# Side-chain changes in a minibinder against nucleoid-associated protein CL917_10340

The target is the nucleoid-associated protein CL917_10340 from Myxococcia.

Target sequence: MSSPDLGKMLEQAQRMQERMASLQEELALRRYEATSGGGMASAVVTGQLRVLELRIEPGLIQDGDAAMIQDLAAAAVNAALEKAQQGVQNELAQLQQSMGLPGVPGMGGGGR

Starting binder sequence: MSEEERRRRILKRRAMRVLFRLFQTFRRRYRRARRRGLSRDSPEAQFYYRMKMRFRRLYEEVLRMD

Predicted structure:
């Protein structure tokens, strides 16, 4: 053993490997919701950027303004997708922090 | 011949295998993010790319250990 860190490095790498095995499933389970028009439209998307739900208030439908319905629906979906991208970024940042590799020289931040 | 040397060699080989698999995993995740339409500059794609390079570098560091 030429480095005292090899065993710890293996343990941390194995932990990361386990976390990556479930990452895609975890992101698919995440839900992000946004509204537009003060709540007249809402959308729910996943962390894989799939749209699960688009809700339009009945009153908006009864008004019959197709252009407004389309604009508010798109706005709600786009806002939900923006939240999803931010949420995924936060999840990945937490994963990076939990890797516990800052003490390994050359790993991008630990003291050398 | 010693037990310590044998254990050390086994540990090194295991570390290299896991690190290389992690490199491959993040390379696949980066490629998948790009196929979904995410740009190279997106935070998700950048994260996968940086992790790919980090584990490749770490693999190379372990390779040089005795």
């Amino acid at each position: 053993m030429s480095s005292p860190d090899l065993g710890k490095m293996l343990e941390q790498a194995q932990r990361m490997q386990e976390r990556m095995a479930s990452l895609q499933e975890e992101l698919a389970l995440r839900r992000y919701e946004a509204t537009s028009g003060g709540g007249m439209a809402s959308a729910v998307v996943t962390g894989q950027l799939r749209v699960l739900e688009l809700r339009i208030e009945p009153g908006l439908i009864q008004d019959g303004d197709a252009a407004m319905i389309q604009d508010l629906a798109a706005a709600a979906v786009n806002a939900a997708l923006e939240k999803a991208q931010q949420g995924v970024q936060n999840e990945l940042a937490q994963l990076q922090q939990s890797m516990g590799l800052p003490g390994v020289p050359g790993m991008g931040g630990g003291g050398r | 011949m010693s037990e310590e040397e044998r254990r050390r060699r086994i540990l090194k080989r295991r570390a290299m295998r896991v690190l290389f698999r992690l490199f491959q995993t993040f390379r696949r995740r980066y490629r998948r993010a790009r196929r979904r339409g995410l740009s190279r500059d997106s935070p998700e794609a950048q994260f996968y790319y940086r992790m790919k390079m980090r584990f490749r570098r770490l693999y190379e560091e372990v390779l040089r250990m005795d």

All structures and changes in binding described here are computed predictions rather than measurements.

## L to F at position 19, R to L at position 36

In the binder's first helix, L19 only grazes target M9 and A13, and R36 grazes target Q48 and L49. The double substitution is predicted to enhance affinity, and both changes are carried forward. F19 lies against target L6, M9, L10 and A13, while L36 just reaches target L49. The larger ring probably fills this hydrophobic patch better, although either change could contribute.

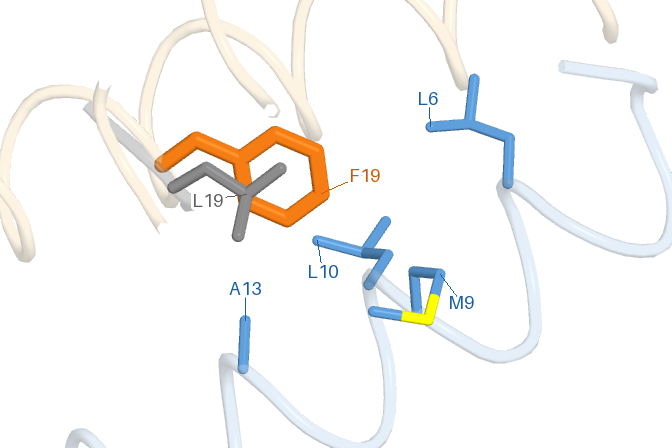
L to F at position 19 beside target L6, M9, L10 and A13, with the old side chain gray, the new orange and target residues blue. These views use one predicted model apiece and draw its polar contacts as dashes; the discussion ignores those that don't recur across predictions.

## A to I at position 15, R to F at position 54

Binder A15 rests on target L6, and R54, in the second helix, brushes target M9, Q12, L101 and P102. These changes greatly weaken predicted affinity. I15 adds target M9 and L10, F54 finds no stable partner, and the binder shifts. Extra bulk at position 15 may push the helices apart, or the arginine may be missed.

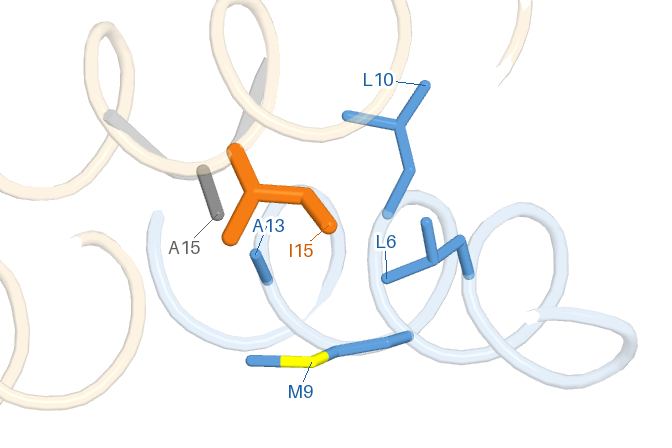
A to I at position 15, with the binders superposed, beside target L6, M9, L10 and A13.

## K to F at position 12, F to M at position 47

Binder K12 lightly touches target L6, while F47, in the second helix, meets target L92 and Q96. Introduced into the binder, the pair compromises predicted affinity. F12 makes no lasting contact, and M47 keeps target L92 but loses Q96. A flexible methionine probably covers this surface less well than a ring.

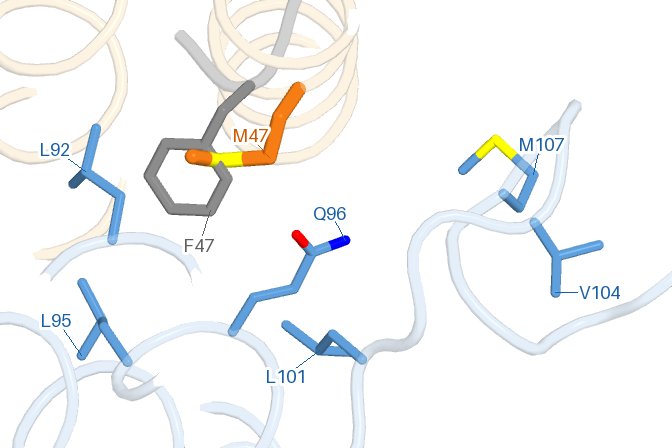
F to M at position 47 near target L92, L95 and Q96.

## F to Y at position 47, F to H at position 55

Along the binder's second helix, F47 contacts target L92 and Q96, and F55 contacts target A13. Relative to the best design so far, predicted binding deteriorates. Y47 adds target L95, but H55 loses its hold and binder M51 leaves target L101. Both new rings are more polar, which may be costly in these largely hydrophobic surroundings.

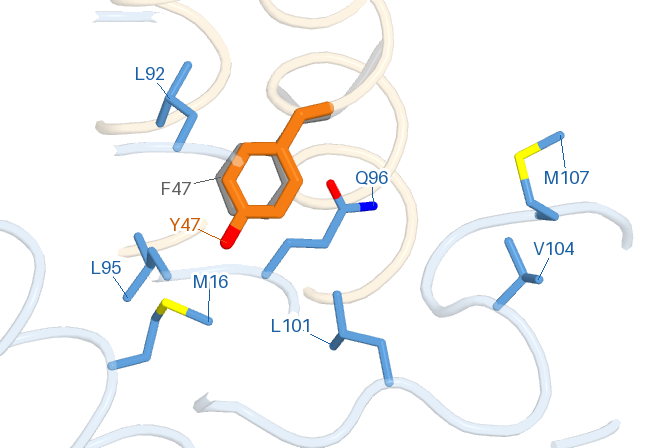
F to Y at position 47 near target L92, L95, Q96 and L101.

## L to E at position 11, F to L at position 19

Binder L11 sits against target L6 and G7, and F19 covers target L6, M9, L10 and A13. The model suggests that these changes leave affinity far lower than before. E11 retains only target L6, and L19 scarcely reaches target A13. This supports a role for the ring, although placing a charge beside the target's leucine may also hurt.

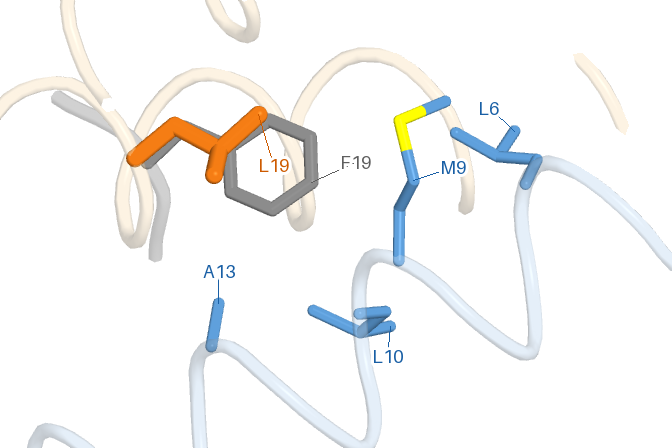
F to L at position 19 beside target L6, M9, L10 and A13.

## F to Y at position 26, F to W at position 47

Binder F26, in the first helix, lies on target M16 and M20, and F47 on target L92 and Q96. By the model's reckoning, this variant is a much weaker binder than the best design so far. It cannot be placed reliably on the target, so contacts offer no explanation. The added hydroxyl or the larger indole may be hard to accommodate.

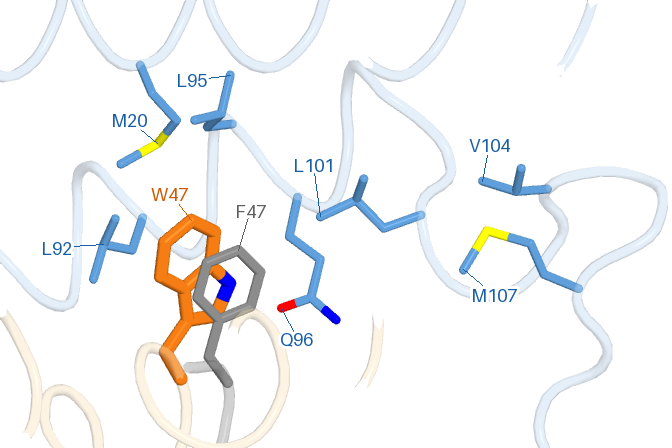
F to W at position 47 with target M20, L92, L95 and Q96.

## M to Y at position 51, F to Y at position 55

In the binder's second helix, M51 touches target L101 and F55 touches target A13. The substitutions enhance computed affinity, and both are retained. Y51 bridges target M16 and L101, while Y55 stays on target A13. Linking a target helix to a target loop plausibly explains the gain, though neither tyrosine is tested alone.

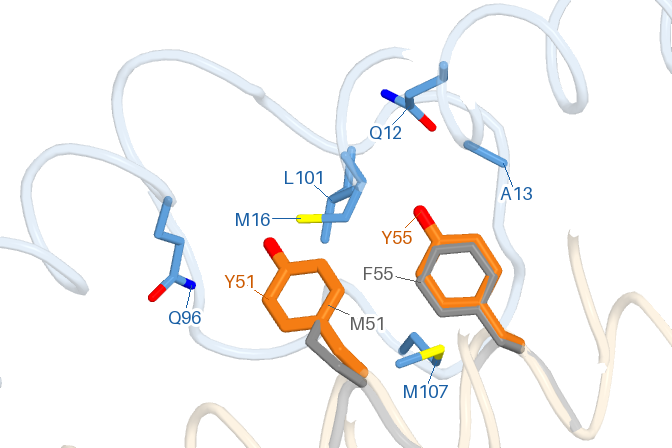
M to Y at position 51 and F to Y at position 55 near target A13, M16 and L101.

## R to L at position 29, E to I at position 44

Binder R29, in the first helix, hydrogen-bonds to target Q24, and E44, early in the second, lies against target V88 and L92. The pair improves predicted affinity and is carried forward. L29 gives up the hydrogen bond and only skims target M20 and Q24, whereas I44 engages target Q85, V88, Q89 and L92. Isoleucine probably suits the valine and leucine there better than a carboxylate, which is costly to bury, but the two effects are not separated.

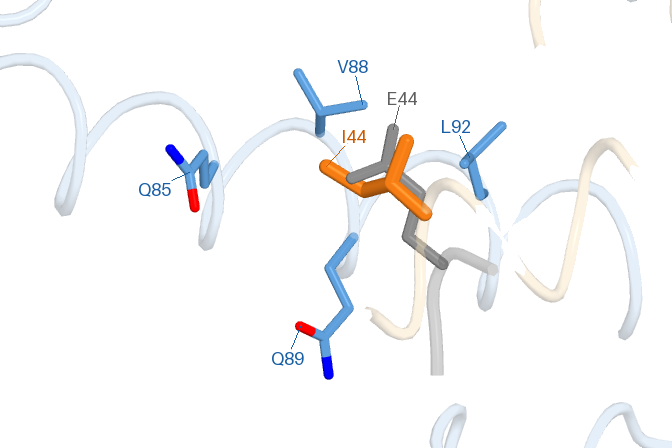
E to I at position 44 beside target Q85, V88, Q89 and L92.

## A to F at position 15, V to H at position 18

Binder A15 touches target L6, and V18, a turn further along, nestles among target L10, A13, Q14 and Q17. Introduced together, these changes severely compromise predicted affinity. No dependable arrangement of the complex emerges. Rings may simply be too large where the helices approach closely.

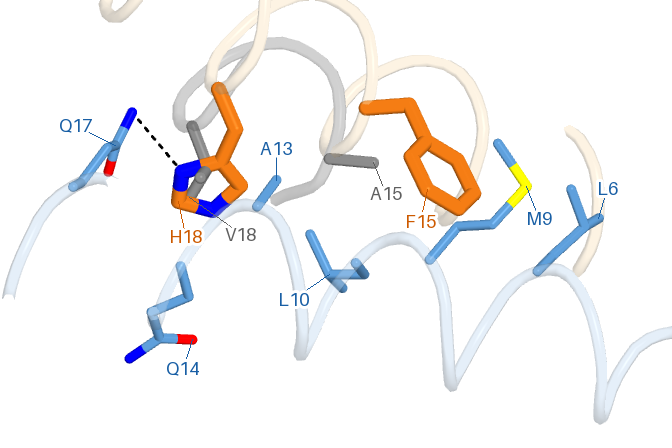
A to F at position 15 and V to H at position 18 with target L6, L10, A13, Q14 and Q17.

## F to K at position 47, E to L at position 61

Binder F47 now contacts target L92, Q96 and M107, while E61, late in the second helix, meets target M1. Against the best design so far, modelled binding deteriorates sharply. K47 keeps only target Q96, L61 has no consistent partner, and the binder moves. Replacing a ring with a charge beside hydrophobic residues is a likely cause.

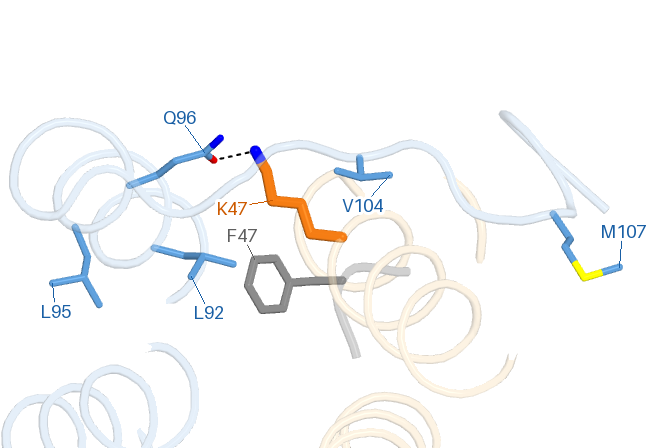
F to K at position 47 near target L92, Q96 and M107.

## R to Y at position 21, R to H at position 32

In the binder's first helix, R21 grazes target Q17, and R32 hydrogen-bonds to the backbone of target Q48, near the like charge of target R50. The model suggests that the changes leave affinity lower. Y21 settles on target Q17, and H32 bonds to the backbone of target Q48 and L49. These contacts do not explain the decline, though binder V18 loses target Q17, perhaps displaced by the tyrosine.

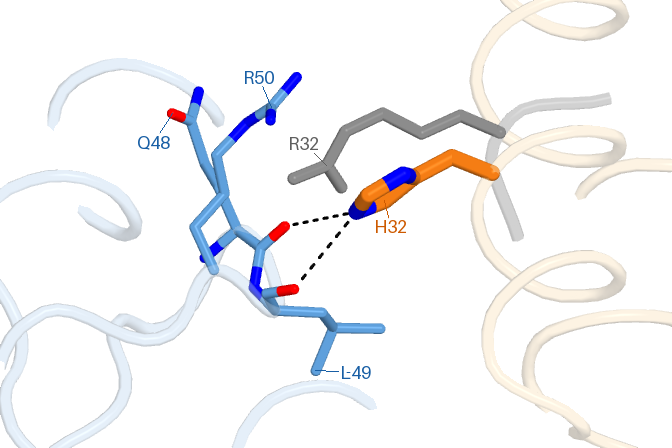
R to H at position 32 beside target Q48, L49 and R50.

## R to Q at position 21, Y to M at position 48

Binder R21 just reaches target Q17, and Y48, in the second helix, leans on target L92. By the model's estimate, this variant binds far more weakly than the best design so far. Q21 hydrogen-bonds to target Q17 and M48 keeps target L92, but the binder repositions, parting its L36 from target L49 and its P43 from target Q89. The tyrosine may help to set the binder's orientation.

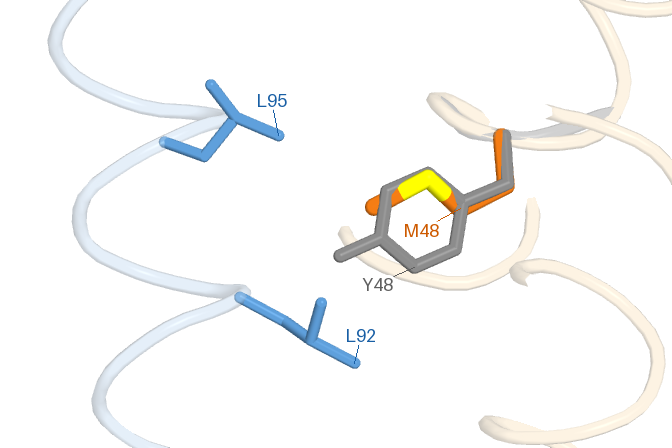
Y to M at position 48, with the binders superposed, beside target L92 and L95.

## L to V at position 38, F to Y at position 47

Binder L38, in the loop between the helices, touches target Q85, and F47 touches target L92, Q96 and M107. The substitutions greatly reduce predicted affinity. V38 keeps its partner, Y47 trades target M107 for V104, and binder I44 loses target L92. The hydroxyl may disturb local packing, though the shorter valine could share responsibility.

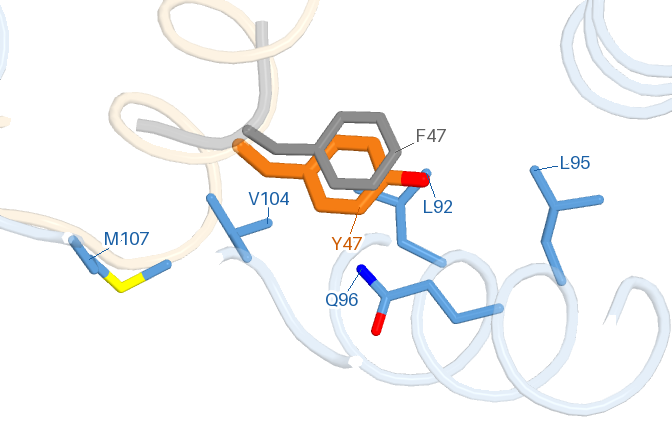
F to Y at position 47 near target L92, Q96, V104 and M107.

## R to Y at position 32, Y to W at position 51

Binder R32 bonds to the backbone of target Q48, and Y51 contacts target M16, L101 and V104. This pair weakens computed affinity considerably. Y32 meets target L27, G47 and V88, W51 meets target M16, M99, L101 and P102, and each hydrogen-bonds to the target backbone. However, the binder shifts and its P43 leaves target Q89 and M107, suggesting that the rings gain contacts at the expense of overall fit.

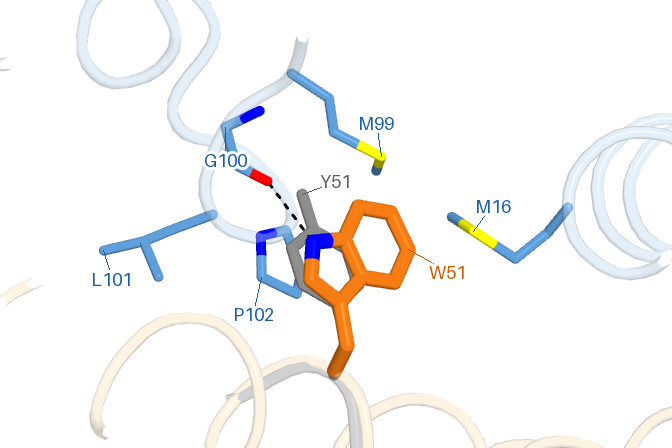
Y to W at position 51, with the binders superposed, near target M16, M99, G100, L101 and P102.

## F to H at position 26, F to A at position 47

Binder F26 covers target M16 and M20, and F47 covers target L92, Q96 and M107. Once introduced, the changes leave predicted affinity badly compromised. The binder's placement is too uncertain to assign contacts. Removing hydrophobic surface from both helices is a plausible cause.

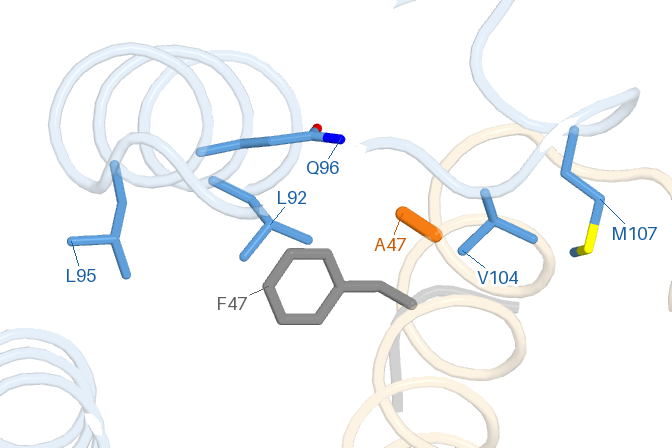
F to A at position 47 with target L92, Q96 and M107.

## F to Q at position 26, I to V at position 44

Binder F26 rests on target M16 and M20, and I44 on target Q85, V88, Q89 and L92. Compared with the best design so far, predicted binding falls steeply. Q26 only brushes target M20, and V44 loses target Q85. Losing the ring against the methionines probably matters more, although the changes are not isolated.

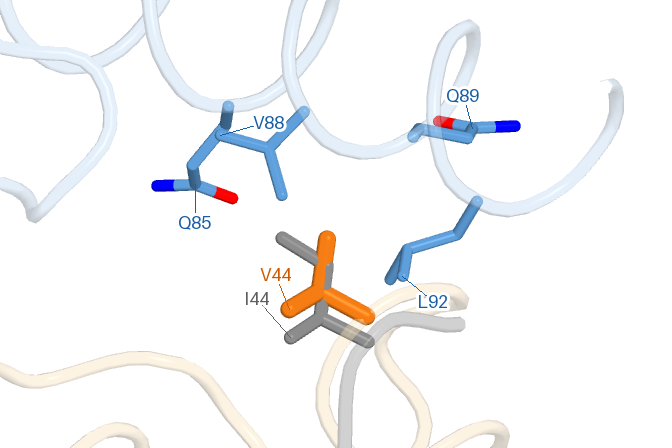
I to V at position 44 beside target Q85, V88, Q89 and L92.

## R to K at position 14, R to N at position 50

The binder's R14 lies along target L10, and its R50 along target loop residues V104 and P105. The model suggests that affinity stays about where it was, and neither change is kept. K14 preserves its contact, probably through a similar aliphatic stem, while N50 retains only target V104.

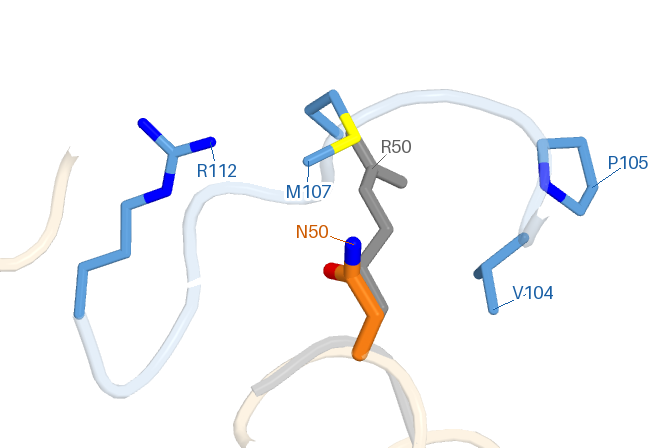
R to N at position 50 near target V104, P105, M107 and R112.

## L to F at position 36, F to Y at position 47

Binder L36, at the end of the first helix, touches target L49, and F47 touches target L92, Q96 and M107. By the model's reckoning, this variant is far weaker than the best design so far. F36 stays on target L49, but Y47 keeps only target L92. Tyrosine at position 47 again accompanies a loss, suggesting that its hydroxyl is poorly tolerated.

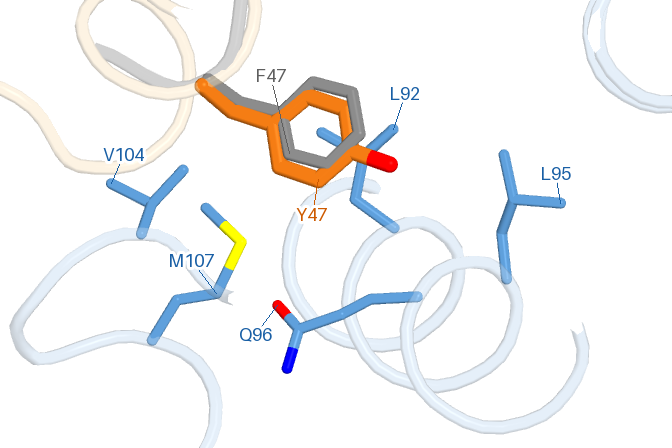
F to Y at position 47 beside target L92, Q96 and M107.

## R to N at position 50, L to R at position 63

Binder R50 contacts target V104 and P105, while L63, late in the second helix, has no regular partner. The substitutions are predicted to be roughly neutral for affinity and are not adopted. N50 again keeps only target V104, and R63 remains unengaged, so the contact with target P105 appears dispensable.

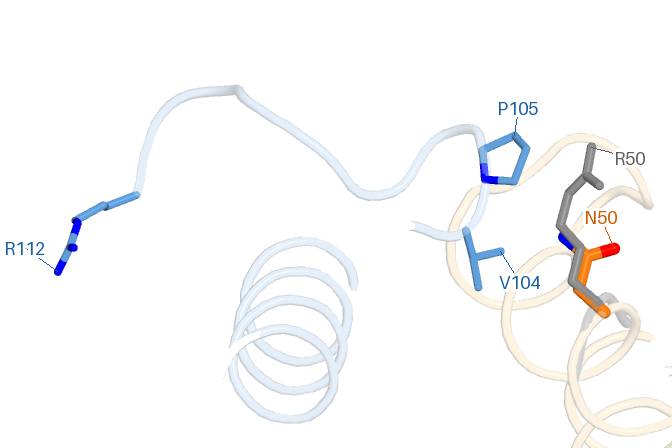
R to N at position 50 near target V104, P105 and R112.

## The final design and what the target favors

The best design overall combines L to F at position 19, R to L at positions 29 and 36, E to I at position 44, M to Y at position 51 and F to Y at position 55. It is predicted to bind far better than the starting design, and its interface is modelled with confidence.

Final binder sequence: MSEEERRRRILKRRAMRVFFRLFQTFRRLYRRARRLGLSRDSPIAQFYYRYKMRYRRLYEEVLRMD

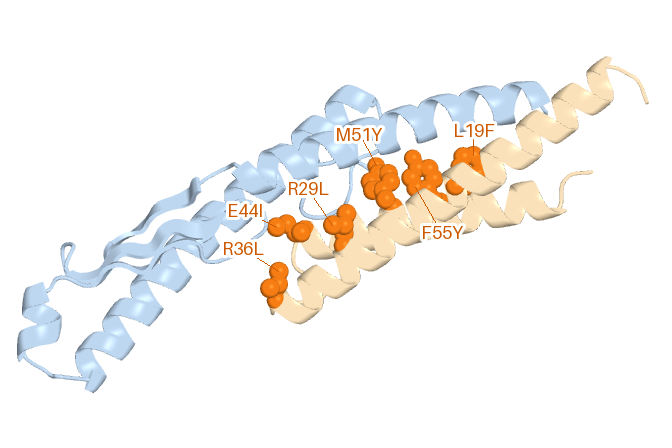
The final complex, with the target pale blue, the binder pale orange and the side chains that differ from the start as orange spheres.

Because every variant pairs two changes, preferences at single positions remain inferences. Against the target helix running through L6 to M20, the predictions favor a hydrophobic binder face: leucine at position 11, small side chains at 15 and 18, and phenylalanine at 19 and 26, around the untested L22. Against target Q85 to Q96, they favor isoleucine at binder position 44, phenylalanine at 47 and tyrosine at 48. Tyrosine also suits position 51, bridging target M16 and the L101 loop, and position 55, over target A13 and M16. Leucine serves at 29 and 36, and arginine is best retained at 32 and 54, which hydrogen-bond to the target's Q48 backbone and Q12, respectively.

Binder positions 14, 50 and 63 tolerate the polar replacements tried. The predictions disfavor bulk at 15 and 18, a charge at 11, more polar residues at 26, tryptophan at 51, histidine at 55 and every replacement tried for F47. Added contacts alone are not enough, since every variant that moves the binder to a different pose is predicted to bind much more weakly.